# Fitting a minibinder to the loops of SUN3

The surface this binder covers is made mostly of loops, with a little strand, on the SUN domain of SUN domain-containing protein 3 (SUN3) from Macaca fascicularis. The binder has 72 residues and three helices. Nothing here is measured: both structures and outcomes are computed predictions.

Target: GASIIEAGTSESYKNNKAKLYWHGISFLNHEMPPDIILQPDVYPGNCWAFPGSQGHTLIKLATKIIPTAVTMEHISEKVSPSGNISSAPKEFSVYGITKKCEGEEIFLGQFIYNKTGTTVQTFELQHAVSEYLLCVKLNIFSNWGHPKYTCLYRFRVHGTPG

Starting binder: QNMSIVEQINDQTEEFVDRLGLSGLKPEELIKIFEKMMKEMIEKAPEEEKEEGRERLEKIIKKMNEIYAPNQ

Computed backbone of the complex, before any changes:
């Protein structure tokens, strides 16, 4: 399947105070890796966090495709006990990468994930590509107000395989 | 910067939700631990904010149990 290229991906959010030690109980010092955004299960806690409101990830697709759309998923405000999903991504862009993920970036579109919309939001790409691409770069520019991190649940790239 | 106790509780609630999948513990166990954490934080808050903090926490814990542990 698809995979994350670590060298082209932001470091994960690491809050030393969030090493989950409460009253002698350890919740395990595991961080969700960026690969979680490629998995189908969108449950609370199954998200990859990066520090601040800006981050990026380089995704190697399972096969070369001509990309046509992307889908961004997040948990609903309705299942947030605080009523907030401020760590959700807001503004993001998508680029294709040529020459086996080492070449030029091709702008595919820029979008806004609407925190009050449906949890699964699909965006038609703004620019047509005539070339089969193996890699897509996801750039996040802002979140919905969280001061410490942004957390991505699932991201999918759709297209026509070659 | 100088977040109110209610703002701090809301922030911690969101982080708790974002991290639910990390532990392997049952939701009701995590909720109890979270509640204890928040009560300790409230006791360190300014006296005039404590009652509002306790009221907010009570509502959040009730919602957490309804959402994540409905049959527990």
């Amino acid at each position: 399947g698809a995979s994350i290229i670590e060298a082209g991906t932001s470091e994960s959010y690491k809050n030393n105070k969030a090493k989950l030690y409460w009253h002698g109980i350890s919740f395990l010092n595991h961080e969700m890796p960026p690969d979680i955004i490629l998995q189908p299960d969108v449950y609370p806690g199954n998200c990859w966090a990066f520090p601040g409101s800006q981050g990026h990830t380089l995704i190697k697709l399972a096969t070369k495709i001509i990309p046509t759309a992307v889908t961004m998923e997040h948990i609903s405000e309705k299942v947030s006990p605080s009523g907030n999903i401020s760590s959700a991504p807001k503004e993001f862009s998508v680029y294709g990468i040529t020459k086996k993920c080492e070449g030029e970036e091709i702008f595919l579109g820029q979008f806004i994930y609407n925190k009050t919309g449906t949890t699964v939001q699909t965006f038609e790409l703004q620019h047509a590509v005539s070339e089969y691409l193996l890699c897509v770069k996801l750039n996040i520019f802002s979140n919905w107000g969280h001061p410490k991190y942004t957390c991505l649940y699932r991201f999918r790239v759709h297209g026509t395989p070659g | 910067q100088n977040m109110s106790i209610v703002e701090q509780i809301n922030d911690q609630t969101e982080e708790f939700v974002d991290r639910l999948g990390l532990s392997g513990l049952k939701p009701e166990e995590l909720i109890k631990i979270f509640e204890k954490m928040m009560k300790e934080m409230i006791e360190k808050a300014p006296e005039e904010e404590k009652e509002e903090g306790r009221e907010r926490l009570e509502k959040i814990i009730k919602k957490m149990n309804e959402i994540y542990a409905p049959n527990q």

At the start, binder helix 1 runs past target Gly45, Ser86, Ser87 and Tyr149. Helix 2 meets target Trp22 and Phe27, and helix 3 covers target Pro81. Every edit is in the binder.

## Helix 1 and its neighbours

Q: Does R19H+M37Q weaken or strengthen the predicted association with the target?

A: It weakens it, so the start remains the running best. Binder Arg19 only grazes the target, while Met37 in helix 2 rests on target Trp22. Neither replacement can be placed with confidence, leaving the cause open.

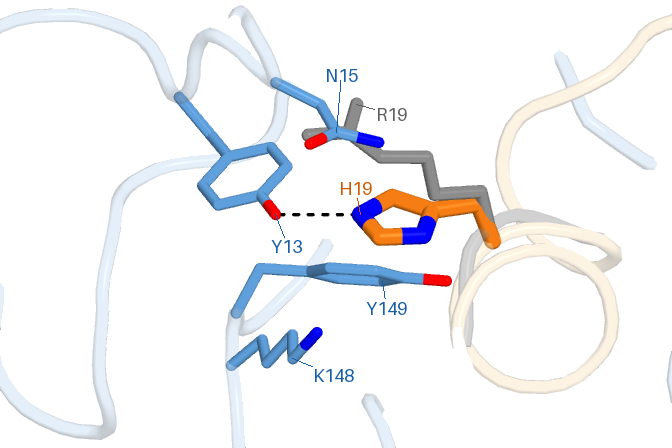
R19H near target Tyr13 and Tyr149, with the old binder laid onto the new pose (old side chain gray, new one orange, target residues blue). These views use one predicted model apiece and draw its polar contacts as dashes; the text counts only contacts that most of the models share.

Q: Rate N10D+L22Q: is it predicted to help, hurt or be neutral?

A: It helps greatly and becomes the running best. Binder Asp10 lies against target Ser82, as the asparagine does. Binder Leu22 touches target His30 and Met32, whereas Gln22 keeps only Met32. Binder Glu14 also gains target Asn84. These modest changes hardly explain so large a gain, and neither edit is tested alone.

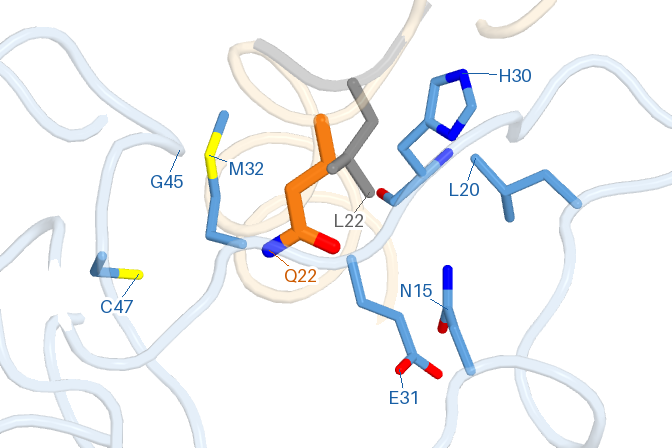
L22Q beside target His30, Glu31 and Met32.

Q: E15I would impair predicted recognition of the target. True?

A: True, and the edit is dropped. Binder Glu15 forms a salt bridge with target Lys148 and lies against His146 and Tyr149. Isoleucine has no charge and scarcely reaches either ring, so it probably gives up these contacts without offering a substitute.

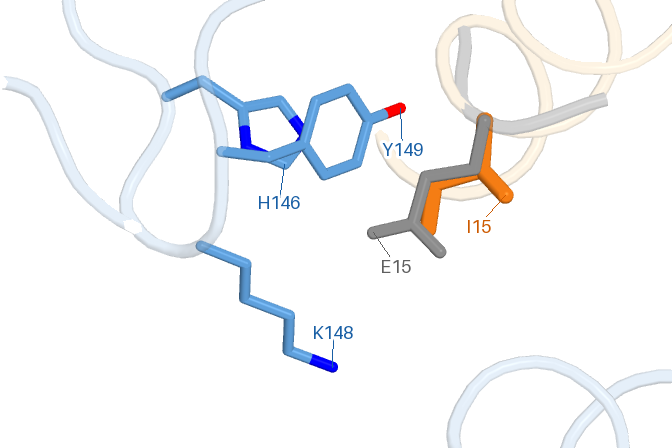
E15I beside target His146, Lys148 and Tyr149.

Q: Does Q12E+R19H+G24D weaken or strengthen the modelled association?

A: It strengthens it, and all three edits carry forward. Binder Glu12 forms a salt bridge with target Lys19, which neutral glutamine cannot. Binder His19 loses arginine's hydrogen bond to the target Ala18 backbone, but keeps target Leu28 and adds Tyr149. In the loop after helix 1, Asp24 meets target Asn29, where glycine has no lasting contact. The backbones of binder Gly21 and Gln22 also gain hydrogen bonds to target Gly45 and Asn29, respectively. The credit belongs to the set.

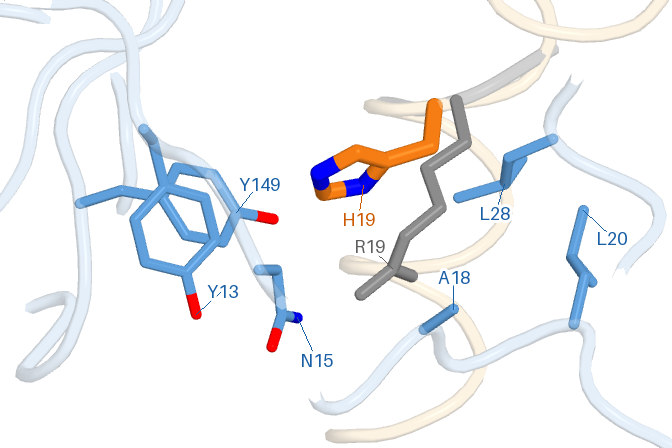
R19H among target Ala18, Leu28 and Tyr149.

## Along the face of helix 1

Q: Rate Q22E: does it help, hurt or leave predicted binding alone?

A: It is about neutral, and Gln22 stays. Both residues lie along target Leu28, His30 and Glu31 and pair backbone to backbone with target Asn29 and His30. Their similar length may matter more than their charge.

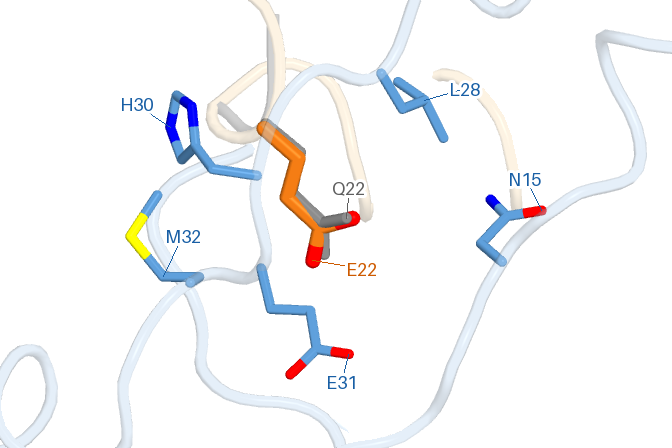
Q22E beside target Leu28, His30, Glu31 and Met32.

Q: E14Q+Q22N would leave predicted recognition steady. True?

A: Not true; it is impaired, and neither edit is kept. Binder Gln14 still hydrogen bonds to the backbone of target Ser86 and Ser87, though a neutral amide may suit that loop less than a carboxylate. Binder Asn22 keeps its backbone pairing, but Val17 and Tyr68 lose hydrogen bonds to target Gly45 and Val79. Either edit could be responsible.

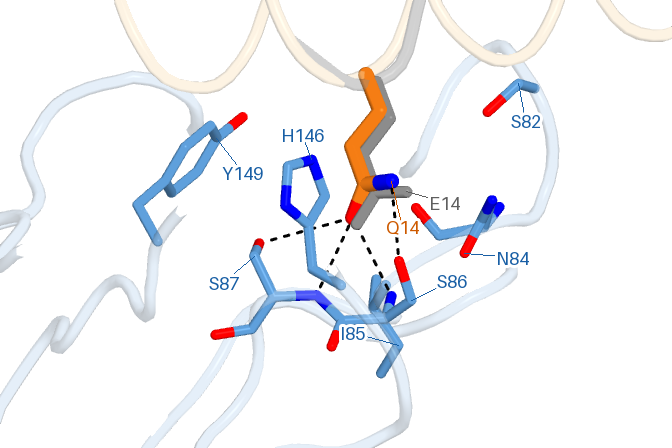
E14Q beside target Asn84, Ile85, Ser86 and Ser87.

Q: Does D10L weaken or strengthen the computed association?

A: It does neither, so Asp10 stays. Acidic and hydrophobic side chains both rest on target Ser82, suggesting a tolerant position.

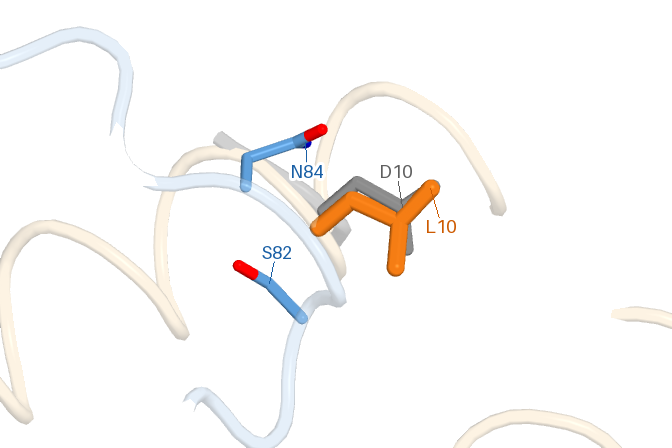
D10L near target Ser82 and Asn84.

Q: How does L20Q rate in the prediction: helpful, harmful or neutral?

A: Helpful, and it joins the running best. Binder Leu20 only brushes target Pro44 and Gly45, whereas glutamine settles against Pro44. Binder Leu30 and Ile60 gain contacts too, although Gly21 loses its bond to target Gly45. A longer, flexible polar chain may fit this loop better.

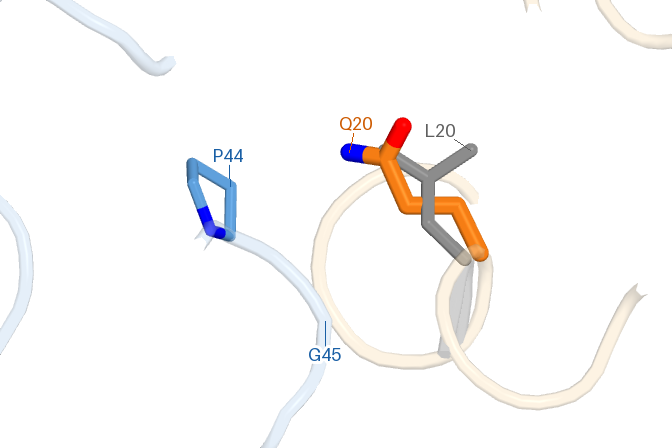
L20Q beside target Pro44 and Gly45.

Q: E14Y+G21Y+Q22N would impair predicted recognition. True?

A: True, severely, and the edits are discarded. In the running best, Glu14 hydrogen bonds to target Ser86 and Ser87, while the binder's Gly21 and Gln22 backbones hold target His30. The variant has no reliable placement, so crowding by the bulky tyrosines is only a guess.

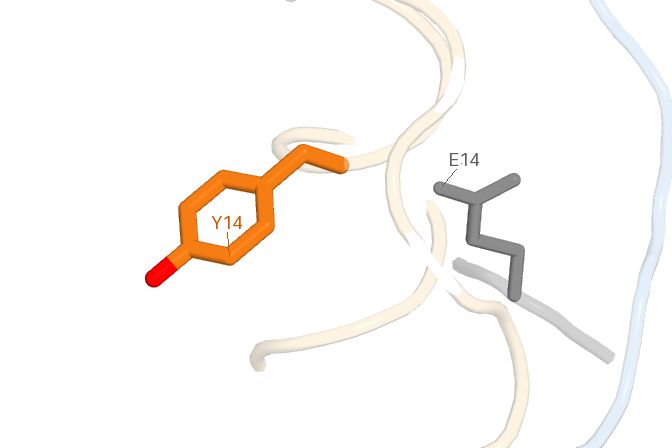
E14Y, with the old binder laid onto the new pose.

Q: Does H19T+Q22N weaken or strengthen the predicted association?

A: It weakens it greatly, and the running best stands. Binder Thr19 keeps target Leu28 but lacks histidine's contact with target Tyr149. Binder Asn22 still bonds to target His30, yet loses target Leu28, Asn29 and Glu31. Both side chains are shorter, so lost reach is plausible, though their shares cannot be separated.

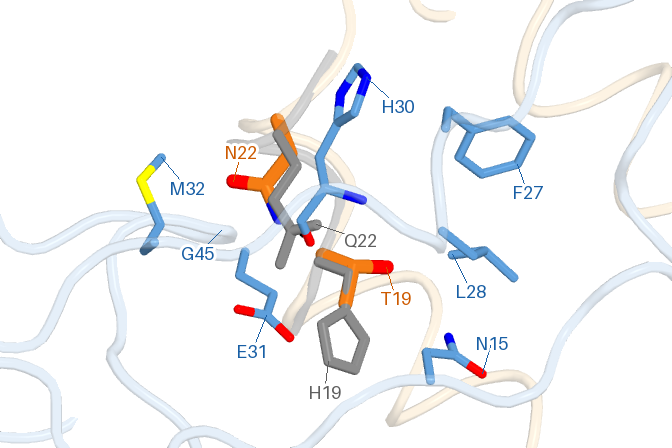
H19T+Q22N near target Leu28, His30 and Met32.

Q: Rate E15F: is it expected to help, hurt or be neutral?

A: Neutral, so Glu15 stays. The salt bridge to target Lys148 goes, but phenylalanine keeps target Tyr149 and adds Asn15 and Leu28. The ring's packing may repay the lost charge in a way isoleucine cannot.

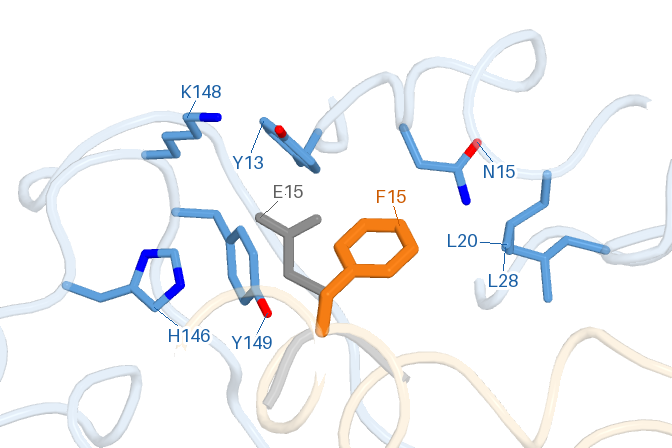
E15F among target Asn15, Leu28, Lys148 and Tyr149.

## The loop and the flanking helices

Q: Q20W+K36Q would improve predicted recognition. True?

A: Not true; it suffers, and both edits are dropped. Despite its size, binder Trp20 merely skims target Pro44, where glutamine packs. In helix 2, Gln36 touches target Trp22 as lysine does, but binder Leu30 and Met37 lose target Leu20. Neither edit is isolated.

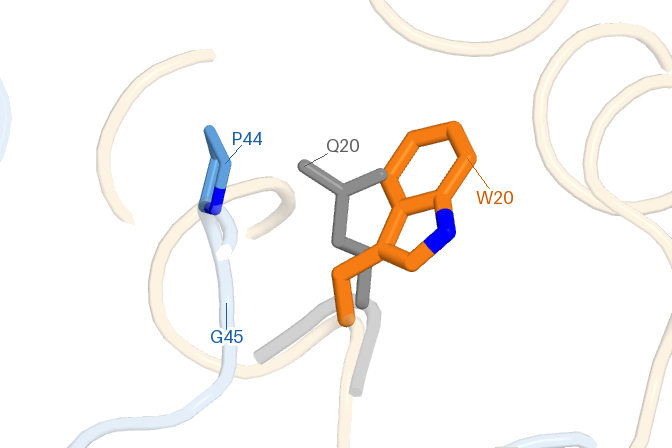
Q20W beside target Pro44 and Gly45.

Q: Does D24H+E40W weaken or strengthen the modelled association?

A: It weakens it, and the pair is set aside. Binder Asp24 now only grazes target His30, while His24 hydrogen bonds to target Asn29. In helix 2, Trp40 still touches target Trp22 but lacks glutamate's hydrogen bond to it, and the helix again loses target Leu20. Those losses may outweigh the gain.

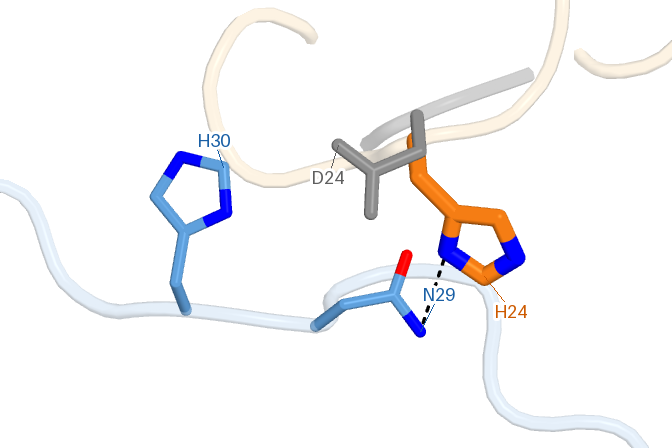
D24H beside target Asn29 and His30.

Q: Rate E15F+D24A+M64L: does it help, hurt or leave predicted binding alone?

A: It hurts badly and is not kept. Binder Phe15 retains target Tyr149 without the Lys148 salt bridge, binder Ala24 has no stable partner, and Leu64 in helix 3 meets target Pro81 as methionine does. The whole binder shifts, and its Asp18 and Gln20 stop packing against target Tyr149 and Pro44. Since E15F alone is neutral, the other edits or the combination are probably responsible.

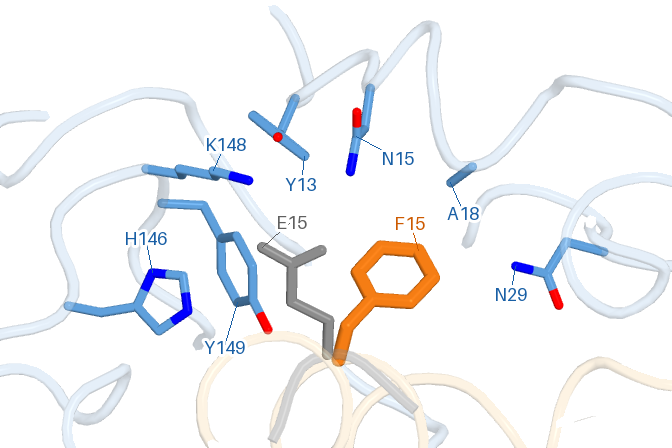
E15F near target Ala18, Lys148 and Tyr149.

## The whole interface

The overall best design carries N10D+Q12E+R19H+L20Q+L22Q+G24D. It is predicted to be far better than the start, with a confidently modelled interface.

Final binder: QNMSIVEQIDDETEEFVDHQGQSDLKPEELIKIFEKMMKEMIEKAPEEEKEEGRERLEKIIKKMNEIYAPNQ

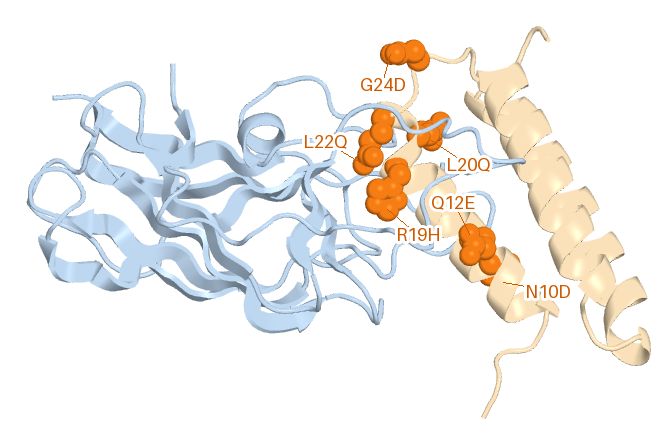
The final complex, with the target pale blue, the binder pale orange and side chains that differ from the start as orange spheres.

The predictions favor a helix 1 that offers acidic Glu14 and Asp18 to the target's Ser86, Ser87 and Tyr149 region, with His19 spanning target Leu28 and Tyr149. They favor glutamine at binder position 20, and glutamine or glutamate at 22, where the two backbones pair. Position 15 accepts a salt-bridging glutamate or a packing phenylalanine, and position 10 takes aspartate or leucine. On the flanks, binder Met37 and Glu40 hold target Trp22, while the largely hydrophobic Ile60, Met64 and Tyr68 of the binder cover target Pro81.

The predictions disfavor isoleucine at 15. On the weaker evidence of combined edits, they also argue against replacing Glu14, shortening position 22 to asparagine, and putting tryptophan at 20 or 40.